Engineer: The target is an SHS2 domain-containing protein from Actinomadura viridis, possibly just one domain of it: MPHTADLRIEAWAPTLEGCVVETVRAMVAAFADLSGAAPAGTRVIDSAAGDAEGHVLNVLEEVIYLMDTAGELPRDVVVRRTPGGLRAECAMAGVADAVLIGAVPKAVSYHELSMTGRDDGWHGSVTLDV

The starting design is a 79-residue minibinder: MSRPPWRISPIEDERHRLLMAAIRRGREEAQRRRGLRDGEVVPVDLEVEGERFRVRFRIIYYPDEPEPRARSIGLRVLR

A model of the two together, with the target as the first chain:
């Protein structure tokens, strides 16, 4: 039986916080068009982790959880540092109003997960299990 | 109006397919285990197409779900 190919997201930004934002945007863009979806309020995701990879894993997995359980996806995200780690503040949209344009992710894989600060800014690479 | 600062591409590498199969099967096994605590790290050893793996998972309980989710946090090839 055929299987759907997994996806690689690559994202970049001048800061870690910005790079996390762009990985969230990319994950949603892989499978959903929210341009016509009604606002569904806000969600806050707090992440505590020992490294940048842990932060992006935490945030992305929580986004998948919210989609599965609340039927919501972020249409906009801001990420900032907190004393405990990172906080993602998400403006949500209802999935029922979205146009699904790709395979829905089941999970984020740690395999080949990277979030690296370089001379030219931050670069992230994430594998989506679809 | 610039291009987004990200790109998305399919992964069609056979090595990746094998490793993801290990992760998927390991996740299913980890999520079936009972009596685990929230935040607990569990190893799952399995064989896929003749190759042995150890995949480690962190167990996460959510208030609105009866079953925990397993997040992969490590993978090793075993001999």
């Amino acid at each position: 039986m055929p299987h759907t190919a997994d996806l690689r997201i690559e994202a970049w930004a001048p800061t870690l916080e910005g790079c996390v934002v762009e990985t969230v945007r990319a994950m949603v863009a892989a499978f959903a068009d929210l341009s016509g979806a009604a606002p569904a309020g806000t969600r806050v995701i707090d992440s505590a982790a020992g490294d940048a990879e842990g932060h992006v894993l935490n945030v992305l997995e929580e986004v998948i959880y919210l989609m599965d359980t609340a039927g919501e996806l972020p249409r906009d995200v801001v990420v900032r540092r907190t004393p405990g780690g990172l906080r993602a503040e998400c403006a949500m949209a209802g999935v029922a109003d979205a146009v699904l344009i790709g395979a829905v992710p089941k999970a984020v894989s740690y395999h080949e997960l990277s979030m690296t600060g370089r001379d030219d800014g931050w670069h992230g690479s994430v594998t989506l299990d679809v | 109006m610039s291009r987004p600062p990200w790109r998305i591409s399919p992964i069609e590498d056979e090595r990746h397919r094998l490793l993801m199969a290990a992760i998927r099967r390991g996740r299913e096994e980890a999520q079936r285990r009972r009596g685990l605590r929230d935040g607990e790290v569990v190893p799952v050893d399995l064989e896929v197409e003749g190759e042995r793996f150890r995949v480690r998972f962190r167990i996460i309980y959510y208030p609105d779900e009866p079953e925990p989710r397993a997040r992969s946090i490590g993978l090793r090839v075993l001999r």

What does the site look like?

Analyst: The binder's first strand pairs with the target's backbone from D6 to W12. Its first helix faces target D6, H111 and D129, while a loop and its fourth strand meet the target helix spanning N58 to T69 and the loop at Y110. All structures and outcomes here are computed predictions, not laboratory measurements.

Engineer: With the starting design as the reference, what does the replacement P5R do?

Analyst: Predicted binding is improved, and P5R is carried forward. In the first strand, both proline and arginine pair with the backbone of target W12 and rest against W12 and E22. The contacts don't explain the gain, though arginine may suit a strand better.

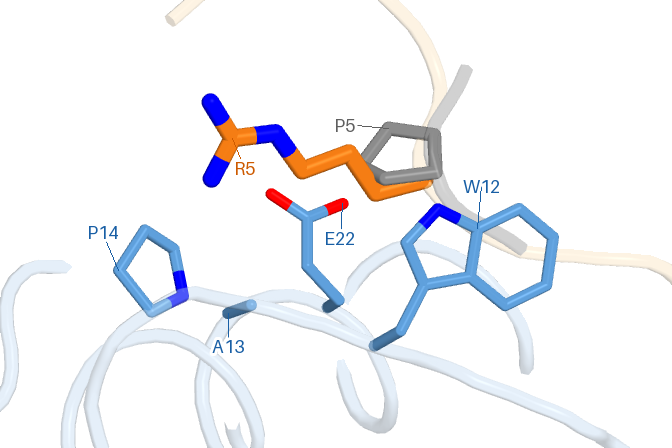
P5R beside target W12 and E22, with the old side chain gray, the new one orange and target residues blue. Here and below, any dashes link polar atoms that lie close in one sampled model; the text goes by what most predictions agree on, which may be fewer bonds.

Engineer: What about R27E+S72L?

Analyst: The modelled interface deteriorates. Binder R27, in the helix, forms a salt bridge with target D129, where glutamate puts a like charge. In the fourth strand, leucine trades serine's hydrogen bond to the target Y110 backbone for packing. Either change could be responsible.

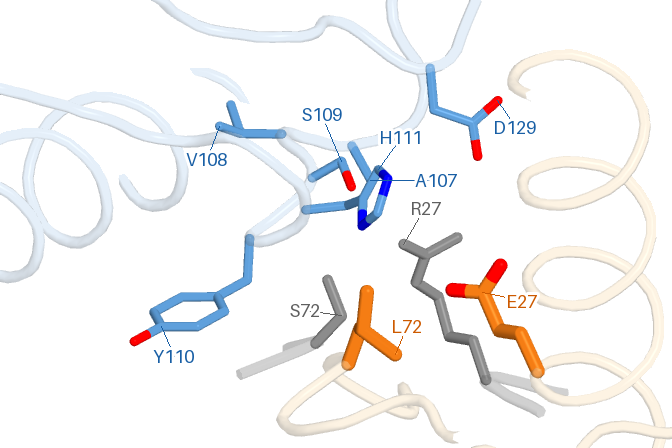
R27E+S72L with target Y110 and D129.

Engineer: How does R7N+L19Y+Y62F fare?

Analyst: Predicted binding is greatly reduced, and the binder cannot be placed reliably. In the reference, binder R7 forms a salt bridge with target E10, L19 lies against target H111, and Y62 hydrogen-bonds to target E62. This trial cannot separate their contributions.

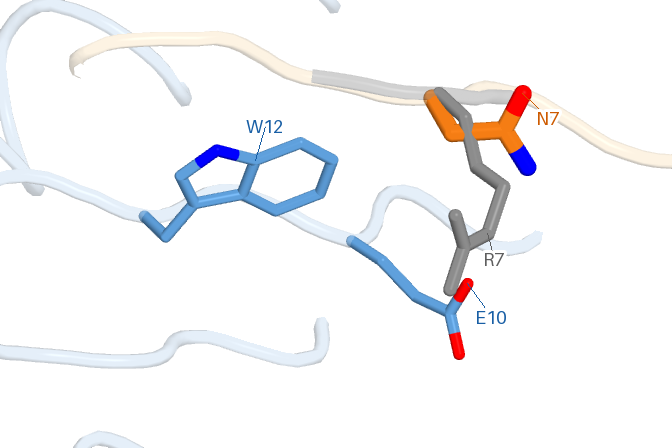
R7N with target E10 and W12.

Engineer: And R7H+I8E+I73K?

Analyst: It is far inferior by the score, with no dependable pose. Binder I8 normally sits among target L7, A26 and A30, a hydrophobic patch likely to resist a charge. But binder R7 also gives up its salt-bridging side chain, and I73, which skims target L57 and Y110, becomes charged.

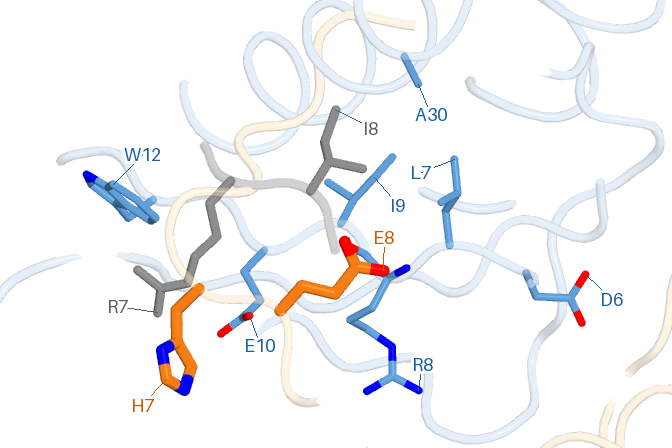
R7H+I8E laid onto the earlier design's pose, near target L7, E10 and A30.

Engineer: What happens with I11V alone?

Analyst: The modelled interaction gets much weaker, and the pose becomes uncertain. Binder I11, in the loop after the first strand, pairs with the backbone of target D6 and nestles against D6, L7, R8 and T127. Valine is only one carbon smaller, suggesting that this spot needs filling closely.

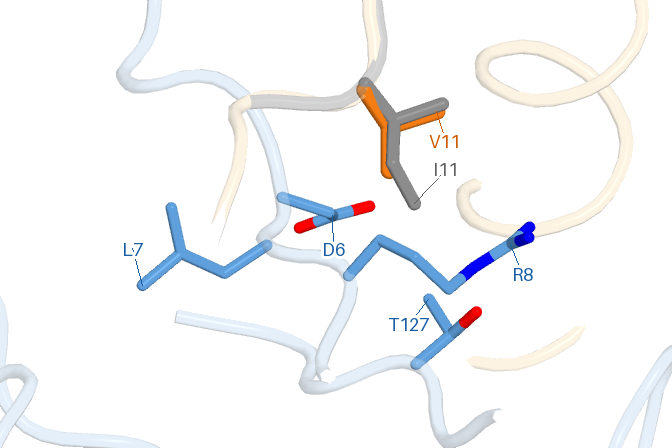
I11V among target D6, L7, R8 and T127.

Engineer: And S72V?

Analyst: Predicted binding is sharply reduced, leaving no trustworthy placement. Valine lacks the hydroxyl that bonds to the backbone of target Y110, so this position probably needs a polar side chain.

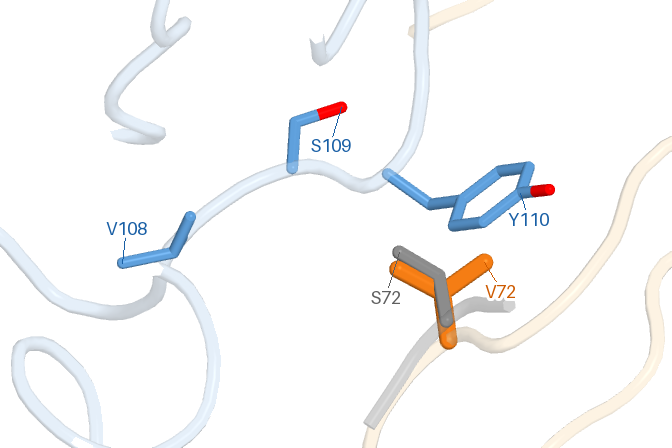
S72V beside target V108, S109 and Y110.

Engineer: What comes of W6Y+S72E?

Analyst: The modelled interface improves greatly, and both replacements join the reference. Binder Y6 keeps tryptophan's packing against target A11, A26 and A29 and adds R25. Binder E72 retains the bond to the target Y110 backbone, adds hydrogen bonds to S109 and the H111 backbone, and lies against S109 and Y110. A carboxylate can accept several hydrogen bonds, which plausibly suits this loop, but neither replacement is tested alone.

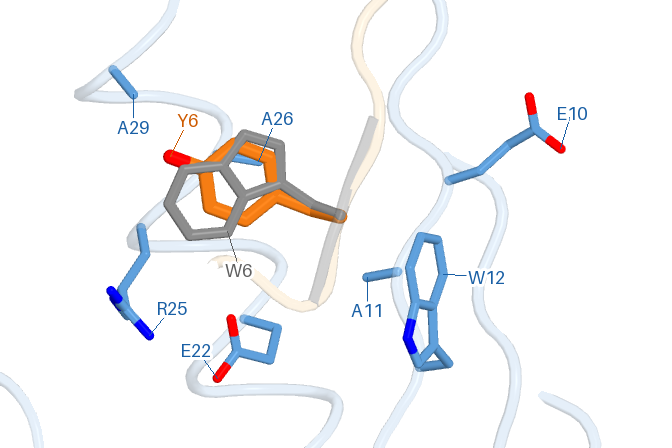
W6Y with target A11, R25, A26 and A29.

Engineer: How does H16S compare with that reference?

Analyst: It is inferior by the score. The helix histidine touches and hydrogen-bonds to target D6, whereas serine bonds to target H111. Binder M20 gains packing, but Y62 loses its bond to target E62. The new contacts apparently don't make up for the old.

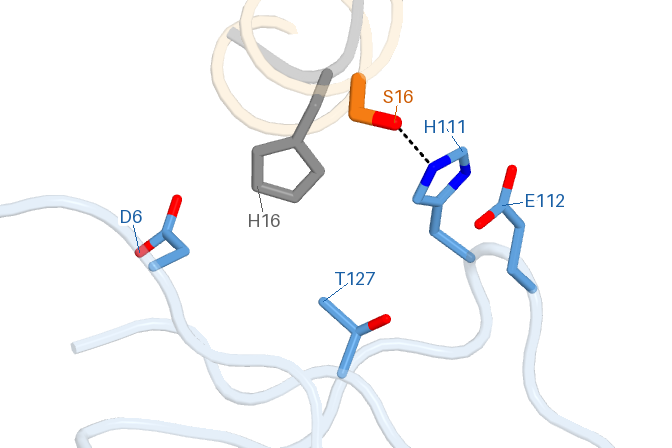
H16S with target D6 and H111.

Engineer: What does S2T+I11A give?

Analyst: A much weaker modelled interaction. Binder position 2 makes no lasting contact either way. Alanine at 11 keeps its backbone bond and packing with target D6 but no longer reaches L7, R8 or T127. Together with I11V, that points to isoleucine's bulk being important.

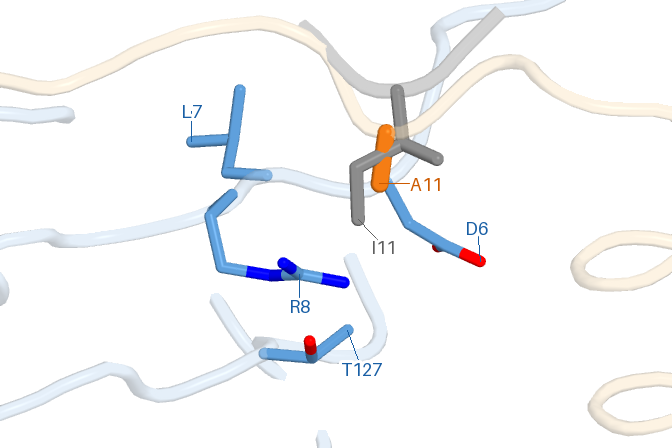
I11A with target D6, L7, R8 and T127.

Engineer: How about Y6N+L19F+R24K?

Analyst: Predicted binding is reduced. Binder N6 gains a hydrogen bond to target E22 but keeps only A26 of the ring's packing partners. Binder F19 still meets target H111, and K24 preserves the salt bridges to target D6 and D129. Losing the ring at 6 is a plausible cause, although binder H16 also lets go of target D6.

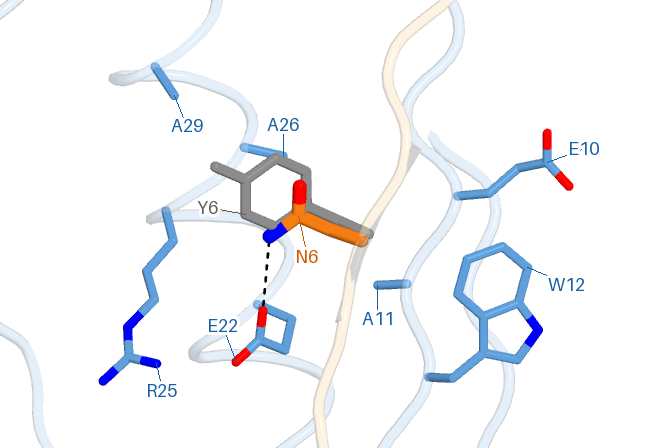
Y6N near target A11, E22, R25, A26 and A29.

Engineer: And R7E+I11E?

Analyst: The modelled interface deteriorates severely, with no reliable pose to inspect. One replacement reverses the charge facing target E10. The other puts an acid beside target D6, where isoleucine supplied hydrophobic packing. The earlier trials at binder position 11 make that one a likely contributor.

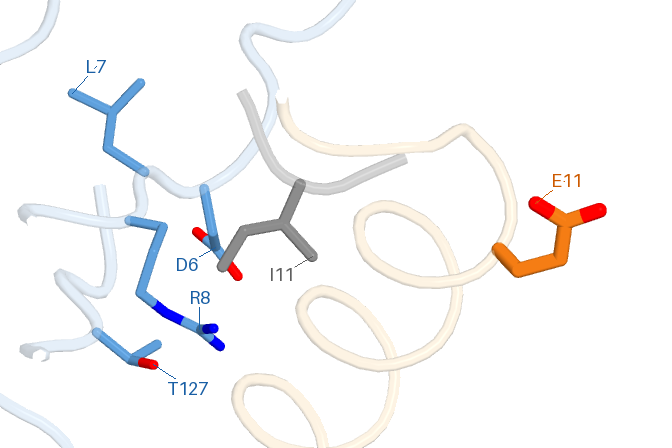
I11E laid onto the earlier design's pose, beside target D6, L7, R8 and T127.

Engineer: What does Y62F do by itself?

Analyst: The modelled interaction gets weaker. This binder loop residue still leans on target Y65, but loses its hydrogen bond and packing with target E62. Only the hydroxyl is removed, so that group appears useful.

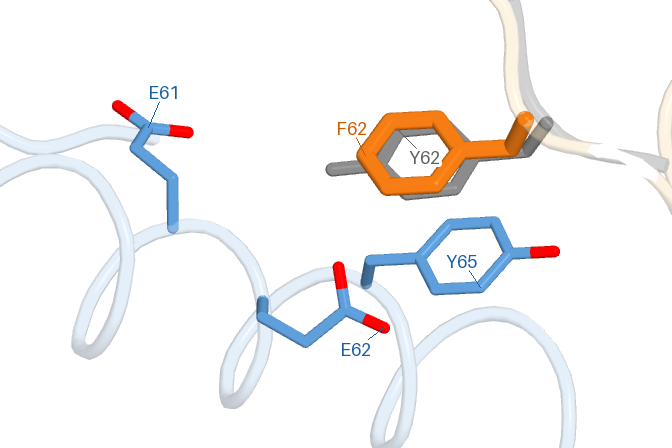
Y62F with target E61, E62 and Y65.

Engineer: What is the result for R7H+E72L?

Analyst: It is far inferior by the score, and its placement is unresolved. Leucine cannot reproduce the hydrogen bonds from binder E72 to target S109, Y110 and H111, and every trial with a hydrophobic residue there loses ground. Histidine at 7 may also forfeit the salt bridge to target E10.

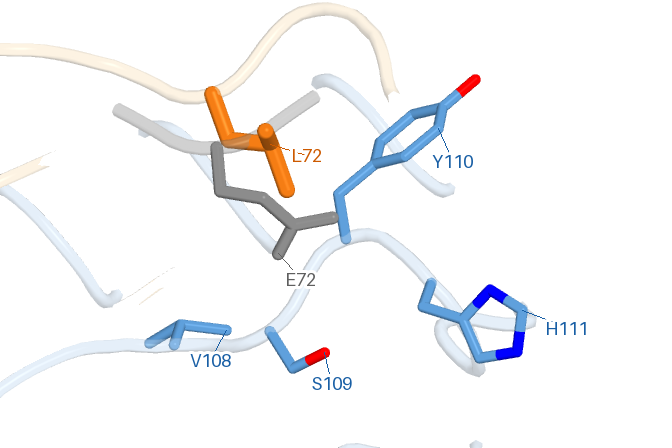
E72L beside target S109, Y110 and H111.

Engineer: And for P10V+R24A+R71Q?

Analyst: Predicted binding is greatly reduced. Alanine at 24 removes the helix's salt bridges to target D6 and D129. In the fourth strand, binder Q71 still touches target L57 but loses arginine's packing with E61 and hydrogen bond to N58. Binder position 10 only grazes the target either way, so the lost arginines are the likelier causes.

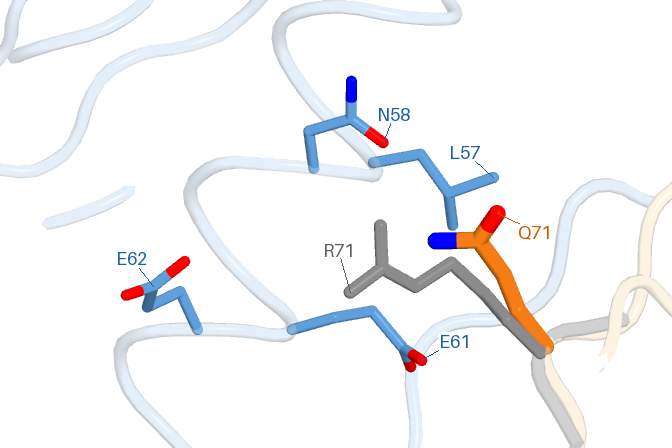
R71Q with target L57, N58 and E61.

Engineer: Where does R5H+R24L land?

Analyst: The modelled interface deteriorates markedly. Binder H5 keeps arginine's contacts and adds a backbone hydrogen bond to target E22, while L24 has no stable partner. The lost salt bridges to target D6 and D129 again suggest that this acidic pair wants a positive charge.

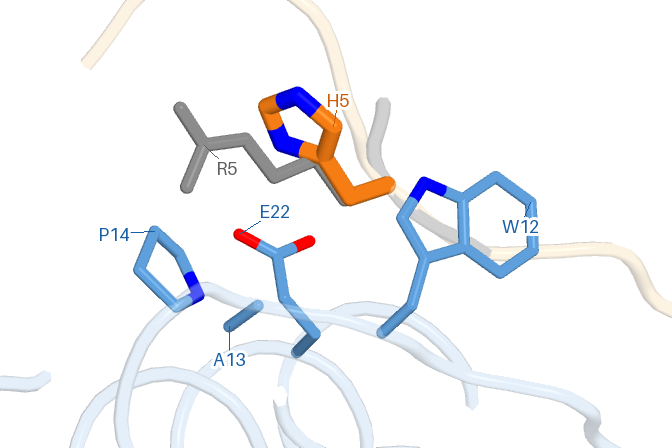
R5H beside target W12 and E22.

Engineer: What about P10R+R71G+I73L?

Analyst: The modelled interaction becomes far weaker. Binder R10 gains packing against target A5, and position 73 stays peripheral. Glycine at 71 abandons target L57, N58 and E61, and binder Y62 loses its bond to target E62. Removing R71 probably matters, and glycine may also loosen the strand, but neither effect is isolated.

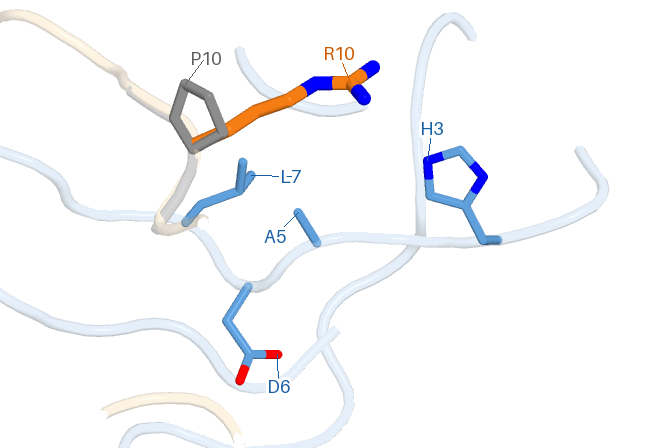
P10R near target A5, D6 and L7.

Engineer: How does Y6F+R7E+L19T fare?

Analyst: Predicted binding is improved, and this becomes the reference. Binder F6 covers the same target residues as tyrosine. Binder E7 loses the salt bridge to target E10 but keeps the backbone pairing and its contact with W12. Binder T19 largely withdraws from target H111, while L75 now meets H111 and P4 meets target P14. No single replacement can take the credit, but the salt bridge is dispensable here, which suggests that the earlier trials changing R7 suffer mainly from their other replacements.

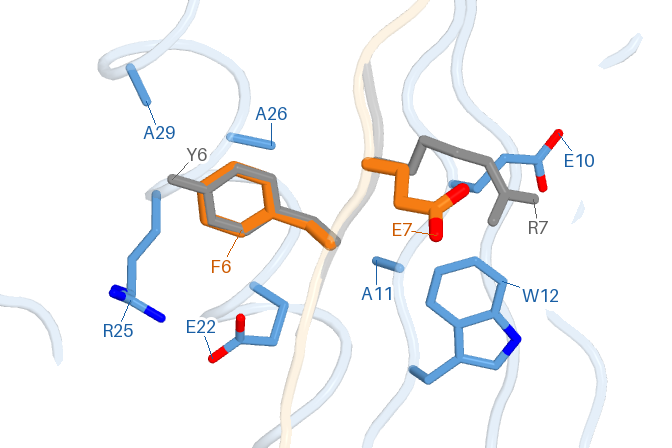
Y6F+R7E with target E10, A11, W12, R25, A26 and A29.

Engineer: Which design is best overall?

Analyst: That one, carrying P5R+W6F+R7E+L19T+S72E. It is far superior to the start by the score, and its interface is predicted with confidence: MSRPRFEISPIEDERHRLTMAAIRRGREEAQRRRGLRDGEVVPVDLEVEGERFRVRFRIIYYPDEPEPRAREIGLRVLR

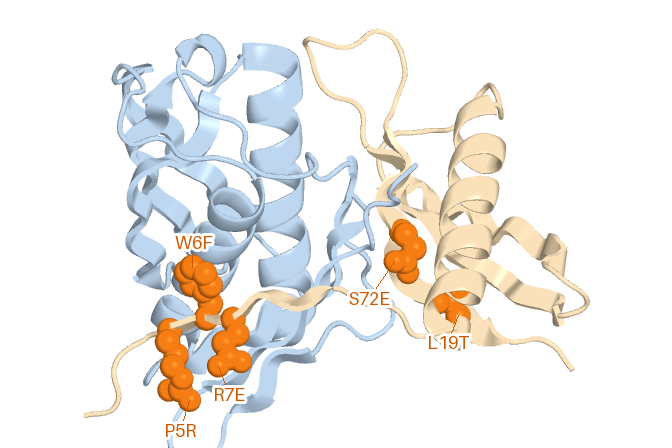
The final complex, with the target pale blue, the binder pale orange and side chains that differ from the start as orange spheres.

Engineer: So what does this target want from a binder?

Analyst: The predictions favor a first strand paired with the target's backbone, with arginine over proline at 5, an aromatic ring at 6 against target A11, A26 and A29, and a hydrophobic residue at 8. Just beyond it, isoleucine at 11 fills the space by target L7, R8 and T127. Binder position 7 can carry either charge.

Elsewhere they favor polar partners: histidine at 16 for target D6, positive charges at 24 and 27 for the acidic patch around target D129, tyrosine at 62 for target E62, arginine at 71 along the target helix, and glutamate at 72 for the target's S109 to H111 loop. The preferences at 6, 8, 24, 27 and 71, and for glutamate at 72, rest on combined replacements and are less certain. The predictions argue against shrinking 11, charging 8 or 11, stripping the arginine from 71 or the positive charge from 24 or 27, and making 72 hydrophobic.